Designing a minibinder against an ASCH domain-containing protein

A tyrosine at the end of a run of aromatic loop residues is the landmark of this site. The target is a bacterial ASCH domain-containing protein, possibly a single domain of it, and the binder is a helical miniprotein of 73 residues. All structures and binding outcomes here come from computation, and none has been measured.

Target sequence: MDALIILKEPLDKILSGKKTWEIRGKRCHKRGKIALIESKSGTIVGTAELVDCVGPLTVAEFNKNAKKAGASPLKSKSDFYYEATYAWVLKNAKRFKKPIKYKHKRGVVIWHPVDI

Starting binder: QLKKLKRIMRGIKIEFKNSDIKDEKEFKKFADKLYEEGLKFIKENPNKDIKEFFKEKATGFMKELADLVLGLN

Predicted starting complex, target first:
């Protein structure tokens, strides 16, 4: 199963169901169940289902869906960090009862293979 | 160009925070150096896109982070 690293604050929103759009700078072709790693924790804390990729987003499209992204509306296009901004759409996020330790792979990669 | 440089550098910082790279002191050192080199590139190449700077000058994990921001990997 492949895992995605997310910062604690947005990850908590995903696991509580408040955030369904994970904002990234690349179109995602992966679908299905993924593991969720809390950044800087060395642990896998849950799972979600990756069901869609929307984008590239305009400011209007982002702002219409800002609640799903767990974010405030943008004032202008220059508020985007990425050259092209995408929403990776998640469903059925579930927090584990016990975090699972994982060992970080070398380098900066999007997907981290894990045995779960 | 300056606004674009700053925006890409913010994206690099976000991608660093999303990573499990732990050496924040080393990241800050390389990020500051890269930003100053970006400023120089803008002055010397006023008609070029700052993306060319990142493609050519970013190295190591800074290149990996920049590529995520630019959608190149």
């Amino acid at each position: 199963m492949d895992a995605l690293i997310i910062l604690k604050e947005p990850l908590d929103k995903i696991l509580s169901g408040k955030k369904t759009w994970e904002i990234r700078g690349k179109r995602c072709h992966k679908r299905g169940k993924i593991a969720l790693i809390e950044s800087k924790s060395g642990t896998i804390v849950g799972t979600a289902e990756l069901v869609d990729c929307v984008g590239p987003l305009t400011v209007a499209e982002f702002n219409k869906n800002a609640k799903k992204a767990g974010a405030s509306p943008l004032k202008s296009k220059s508020d985007f960090y990425y050259e092209a901004t995408y929403a990776w759409v998640l469903k059925n996020a579930k927090r584990f009862k016990k975090p699972i330790k994982y060992k970080h792979k070398r380098g900066v990669v999007i997907w981290h293979p894990v045995d779960i | 160009q300056l606004k674009k440089l700053k925006r890409i550098m913010r994206g690099i910082k976000i991608e660093f925070k999303n990573s499990d790279i732990k050496d924040e002191k080393e990241f800050k050192k390389f990020a500051d150096k890269l930003y100053e080199e970006g400023l120089k590139f803008i002055k010397e190449n006023p008609n070029k896109d700052i993306k060319e700077f990142f493609k050519e000058k970013a190295t190591g994990f800074m290149k990996e982070l920049a590529d995520l921001v630019l959608g190149l990997n």

The starting binder, which is the first running best, meets the target mainly through helix 1, the loop after it, and helix 4.

Q: What does I21M do in the binder's loop?

A: It scores about level with the running best and is set aside. The isoleucine rests against target V108 and has a backbone hydrogen bond to target K40, whereas methionine only grazes them. Binder E24 gains a salt bridge to K40, which may offset the loss.

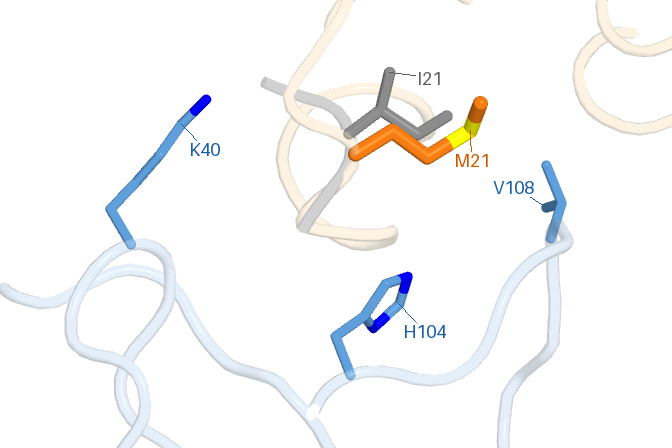
I21M, with the old side chain in gray, the new one in orange and target K40, H104 and V108 in blue. In every panel, a dashed line is a polar contact in that particular model; the discussion ignores those that don't recur across predictions.

Q: How does R10S, in helix 1, fare?

A: The result is roughly a tie, so arginine stays. It only brushes target D79 and Y81, while serine sits against Y81. The long, charged side chain seems dispensable in this design.

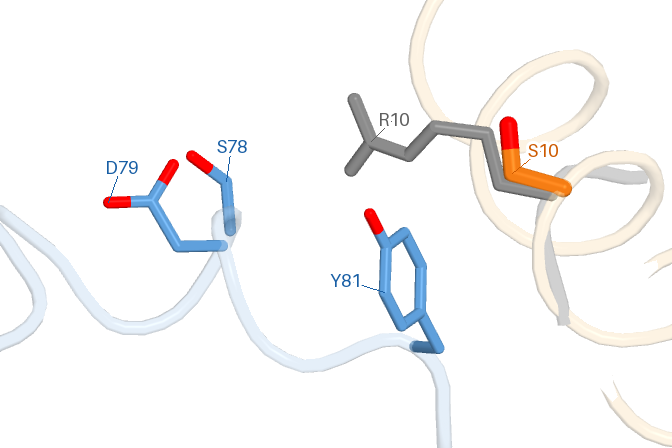
R10S beside target S78, D79 and Y81.

Q: What about F16D, further along that helix?

A: Again the design scores about the same, and the change is dropped. Phenylalanine hardly reaches target K40, and aspartate keeps no lasting contact with the target, suggesting that this position contributes little directly.

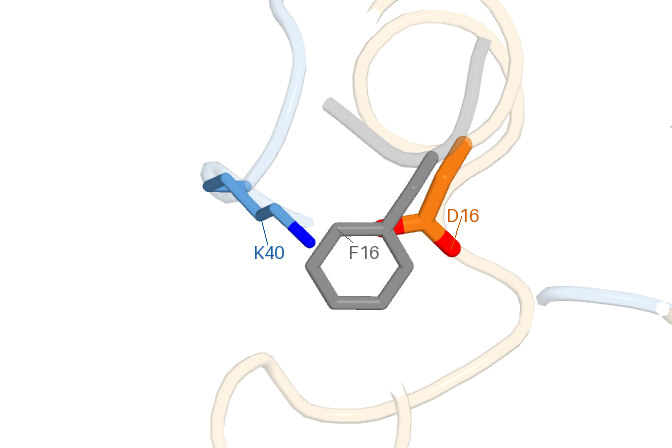
F16D with target K40.

Q: What happens with E15L in helix 1?

A: It scores below the running best. Binder E15 lies against target Y82 and hydrogen-bonds to it. Leucine's side chain cannot form that bond, a plausible cause, although the variant cannot be placed reliably on the target.

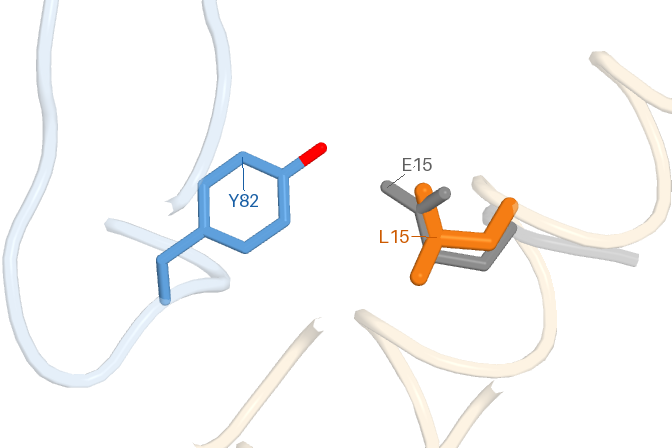
E15L with target Y82.

Q: How does V69I in helix 4 compare?

A: It comes out about even, and valine is retained. Both residues share a backbone-to-backbone hydrogen bond with target E83. Isoleucine adds packing against target Y81 and Y82, but binder K17 and D20 lose contacts, perhaps cancelling the benefit.

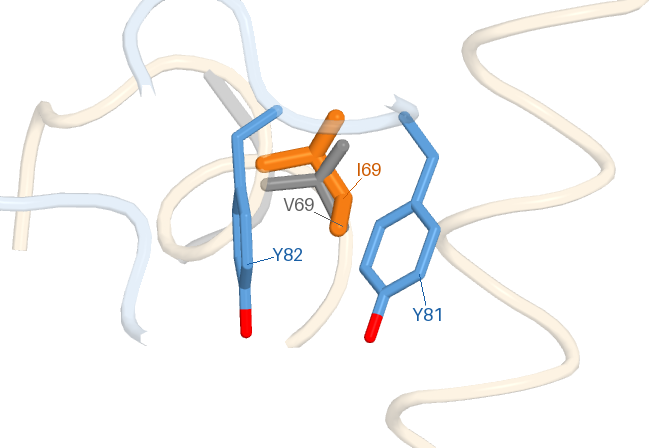
V69I beside target Y81 and Y82.

Q: Back in the loop, what does I21L do?

A: Little changes, and the running best stands. Leucine preserves both the backbone hydrogen bond to target K40 and the contact with target V108, as suits so similar a side chain.

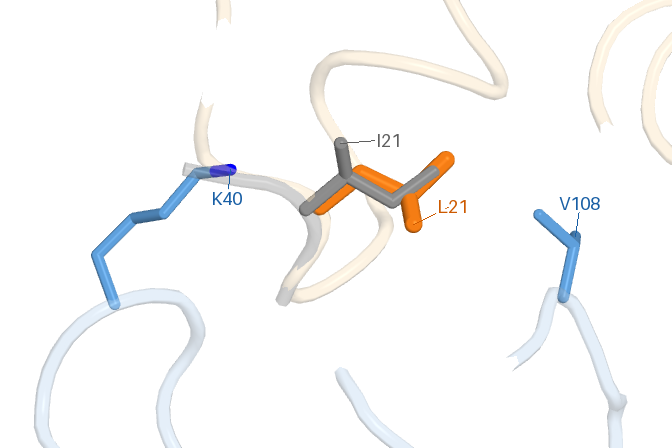
I21L with target K40 and V108.

Q: What follows from G11E in helix 1?

A: This design scores below the running best. Glycine makes only glancing contact with target Y81, and the variant's placement is uncertain. There may be too little room for a side chain where the helix passes the aromatic loop.

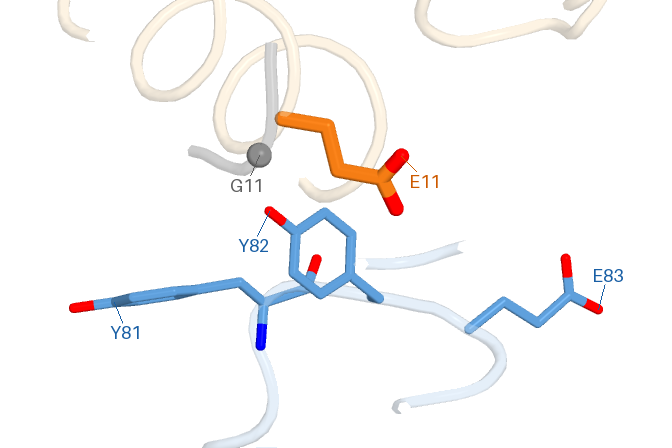
G11E near target Y81, Y82 and E83.

Q: And N18L, at the end of helix 1?

A: It scores above the running best and takes its place. Asparagine only skims the target, whereas leucine settles against target I6, L7 and R24. Covering this largely nonpolar patch probably outweighs the backbone hydrogen bonds that the binder's loop loses to target S39 and K40. Binder E24 also gains a salt bridge to K40.

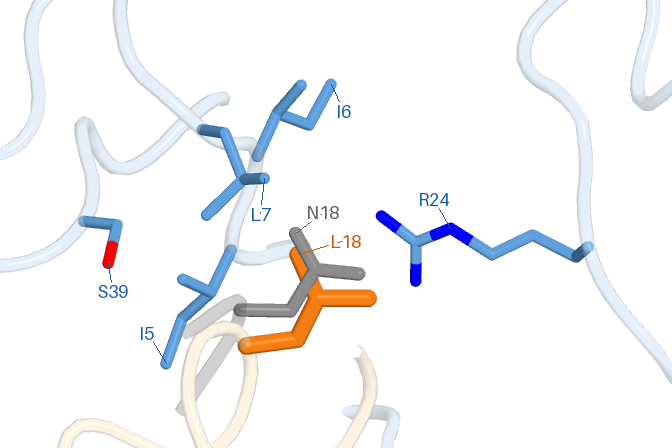
N18L among target I5, I6, L7, R24 and S39.

Q: What does L18Y do at the same position?

A: Tyrosine scores below leucine, which stays. The packing against target I6, L7 and R24 gives way to a complex with no dependable arrangement. The rigid ring may be too bulky for this patch.

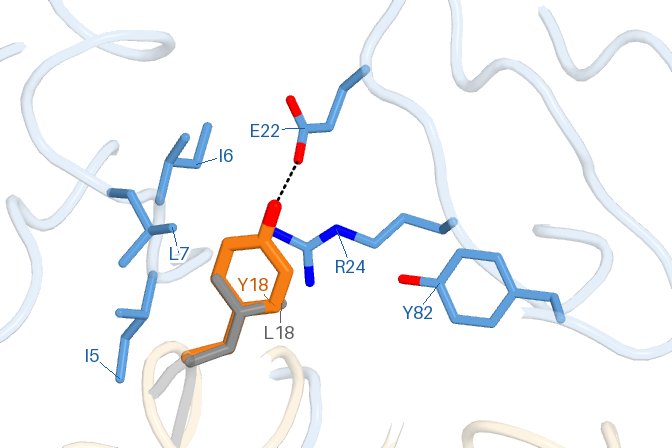
L18Y among target I5, I6, L7, E22, R24 and Y82.

Q: How does the neighboring change K17L fare?

A: The design scores above the running best, so K17L is carried forward with N18L. Leucine keeps the backbone hydrogen bond to target S39 but lacks the lysine's packing against target L7. At target K40, binder I21 regains its backbone hydrogen bond while binder E24 loses its salt bridge. These contacts do not clearly explain the gain.

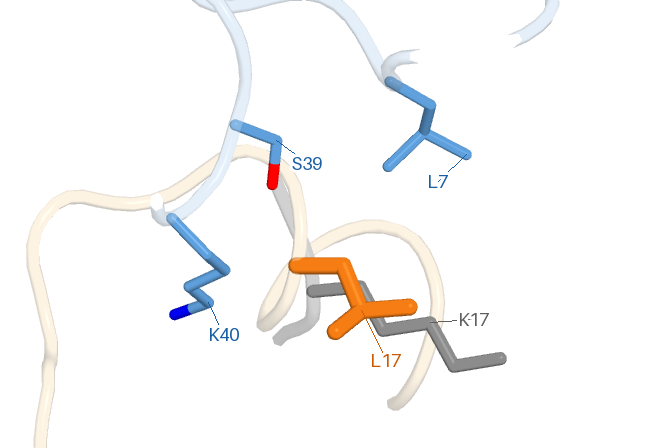
K17L with target L7, S39 and K40.

Q: What comes of S19Y in the binder's loop?

A: It scores below the running best. Serine lightly touches target I5, K40 and G107, while tyrosine leans on target V108 and V109. However, hydrogen bonds from binder I21 to target K40 and binder N73 to target K26 disappear, so fitting the ring may cost more than it returns.

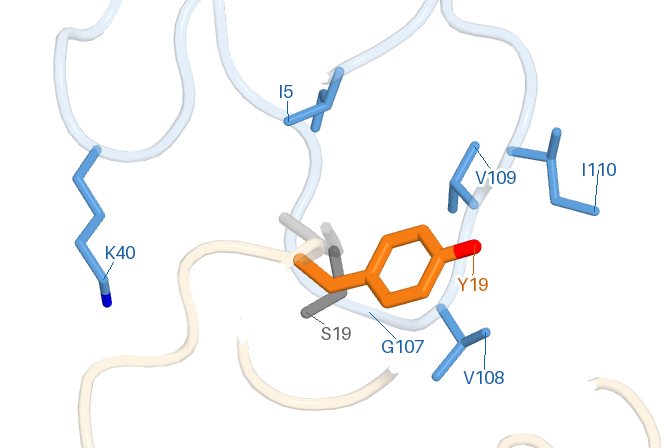
S19Y with target I5, K40, G107, V108, V109 and I110.

Q: What is the effect of L70D in helix 4?

A: The design scores far below the running best. Leucine has only marginal contact with target E83, and the variant has no trustworthy placement. Aspartate might repel E83 or destabilize the binder's own fold, but the contacts cannot settle this.

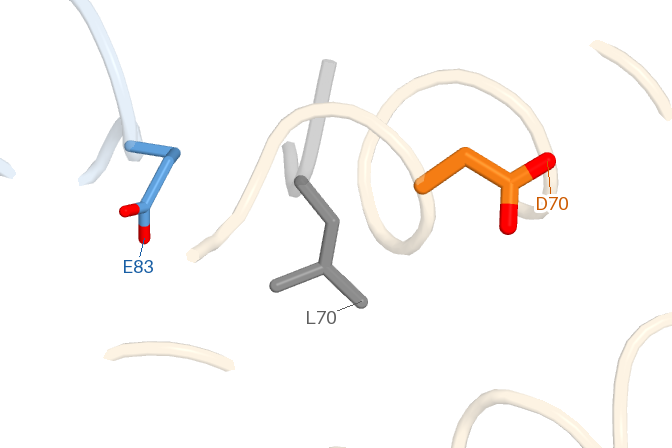
L70D, laid onto the earlier design's pose, near target E83.

Q: How does E15L behave on top of K17L/N18L?

A: This time it scores far below the running best. The glutamate's hydrogen bond to target Y82 is again removed, and the complex again becomes uncertain. The added leucines apparently cannot make up for it.

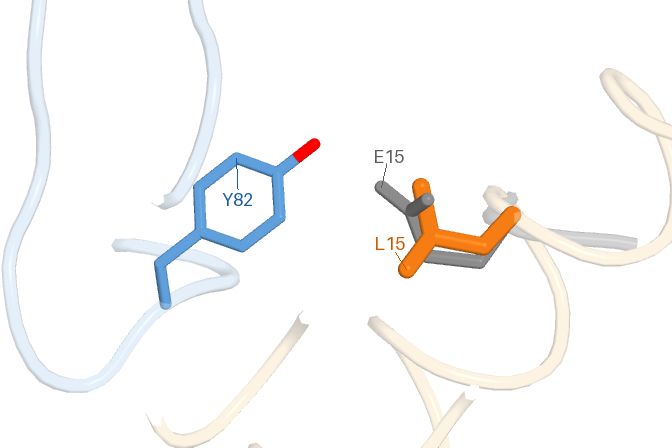
E15L beside target Y82.

Q: What about L18D in helix 1?

A: Aspartate scores far below leucine. It hydrogen-bonds to the backbone of target L7 but gives up the packing against target I6, L7 and R24, and binder V69 loses its backbone bond to target E83. Despite the nearby arginine, this patch appears to prefer a nonpolar partner.

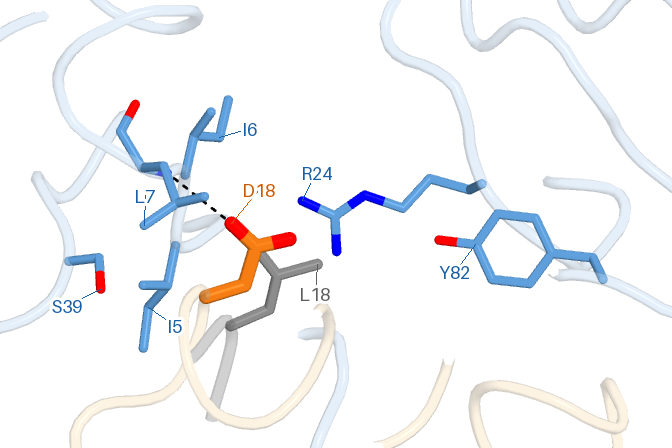
L18D among target I5, I6, L7, R24, S39 and Y82.

Q: Where does S19W, in the loop, land?

A: It scores below the running best. In place of serine's light contacts, tryptophan lies against target V109 and has a backbone hydrogen bond to target H104. Meanwhile binder D20 stops packing against H104, and binder E64 and L65 against target V108. As with tyrosine, a large ring seems to disturb other contacts.

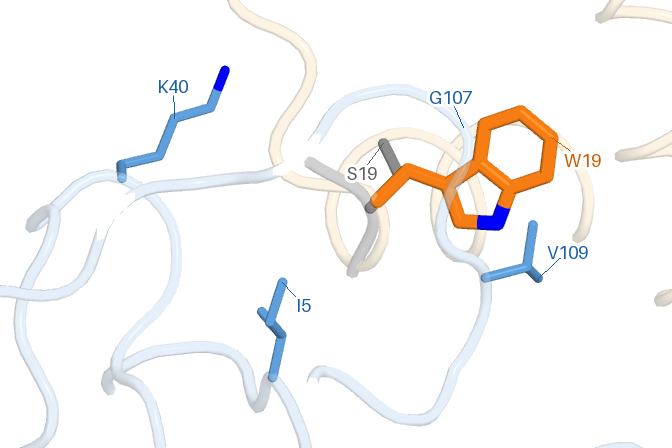
S19W with target I5, K40, G107 and V109.

Q: What does E15Y do in helix 1?

A: It scores far below the running best, with no reliable position on the target. Tyrosine can form hydrogen bonds, but it probably cannot match the size and charge with which glutamate meets target Y82.

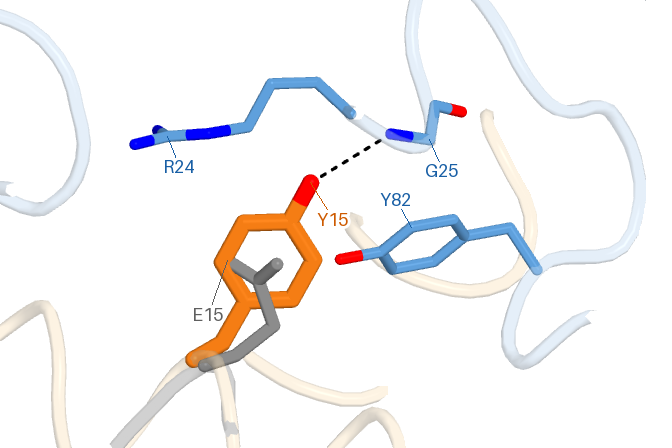
E15Y near target R24, G25 and Y82.

Q: And G11N, one helical turn away?

A: Asparagine scores far below glycine, which sits just within reach of target Y81. The modelled arrangement is doubtful, as it is for G11E. Since neutral and charged replacements both lose, crowding is a likelier cause than charge.

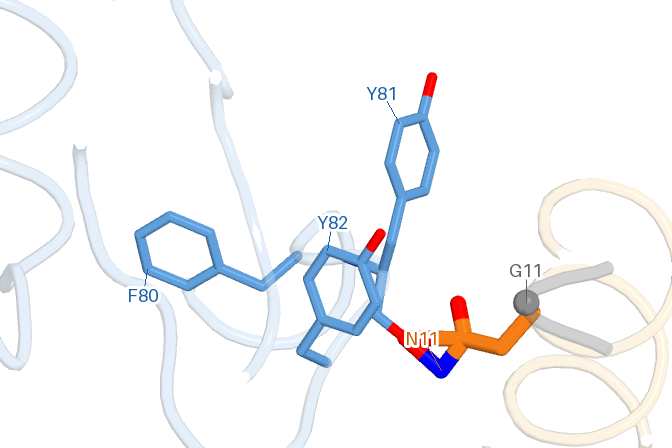
G11N beside target F80, Y81 and Y82.

Q: How does I14R in helix 1 fare?

A: It scores above the running best and is kept. Isoleucine packs only against target Y81. Arginine lies against target Y81 and Y82, hydrogen-bonds to Y82 and the backbone of target I23, and forms a salt bridge with target E22. These gains seem to outweigh the like charge of target R24 nearby. Binder R7 also gains a salt bridge to target E83, and binder R10 and D20 gain hydrogen bonds to the target's backbone.

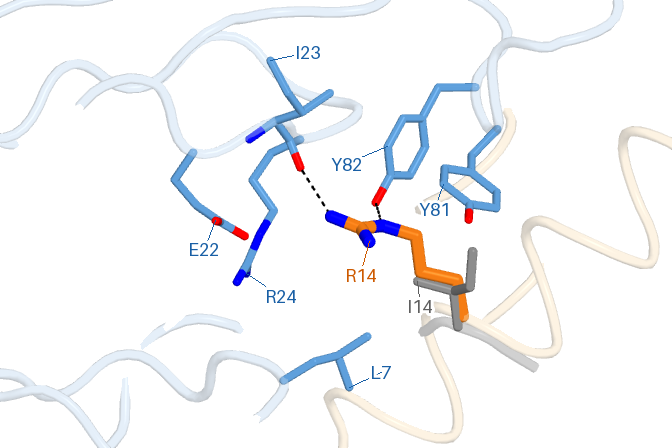
I14R among target L7, E22, I23, R24, Y81 and Y82.

The best design overall carries I14R/K17L/N18L. It scores far above the start, and its interface is predicted with confidence.

Final binder: QLKKLKRIMRGIKREFLLSDIKDEKEFKKFADKLYEEGLKFIKENPNKDIKEFFKEKATGFMKELADLVLGLN

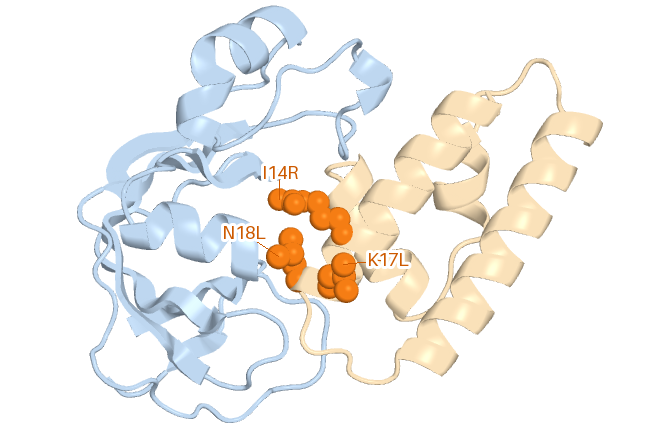
The final complex, with the target in pale blue, the binder in pale orange and the side chains of I14R/K17L/N18L as orange spheres.

The predictions favor a binder whose first helix serves both the target's aromatic loop and its nonpolar patch. That means arginine at binder position 14 to reach target E22, Y81 and Y82, glutamate at 15 to hydrogen-bond with Y82, and a medium-sized aliphatic side chain, leucine, at 18 against target I6, L7 and R24. They also favor glycine at 11 and, for less clear reasons, leucine at 17.

In the modelled complex, support comes from binder D20 hydrogen-bonding to target Y102, H104 and H112, binder R7 and K51 pairing with target E83, and binder L65 and L68 covering target V108, though none of these positions is varied. Binder positions 10, 16, 21 and 69 tolerate the changes tried without benefiting. The predictions argue against adding a side chain at 11, leucine or tyrosine at 15, tyrosine or aspartate at 18, large aromatic rings at 19, and aspartate at 70.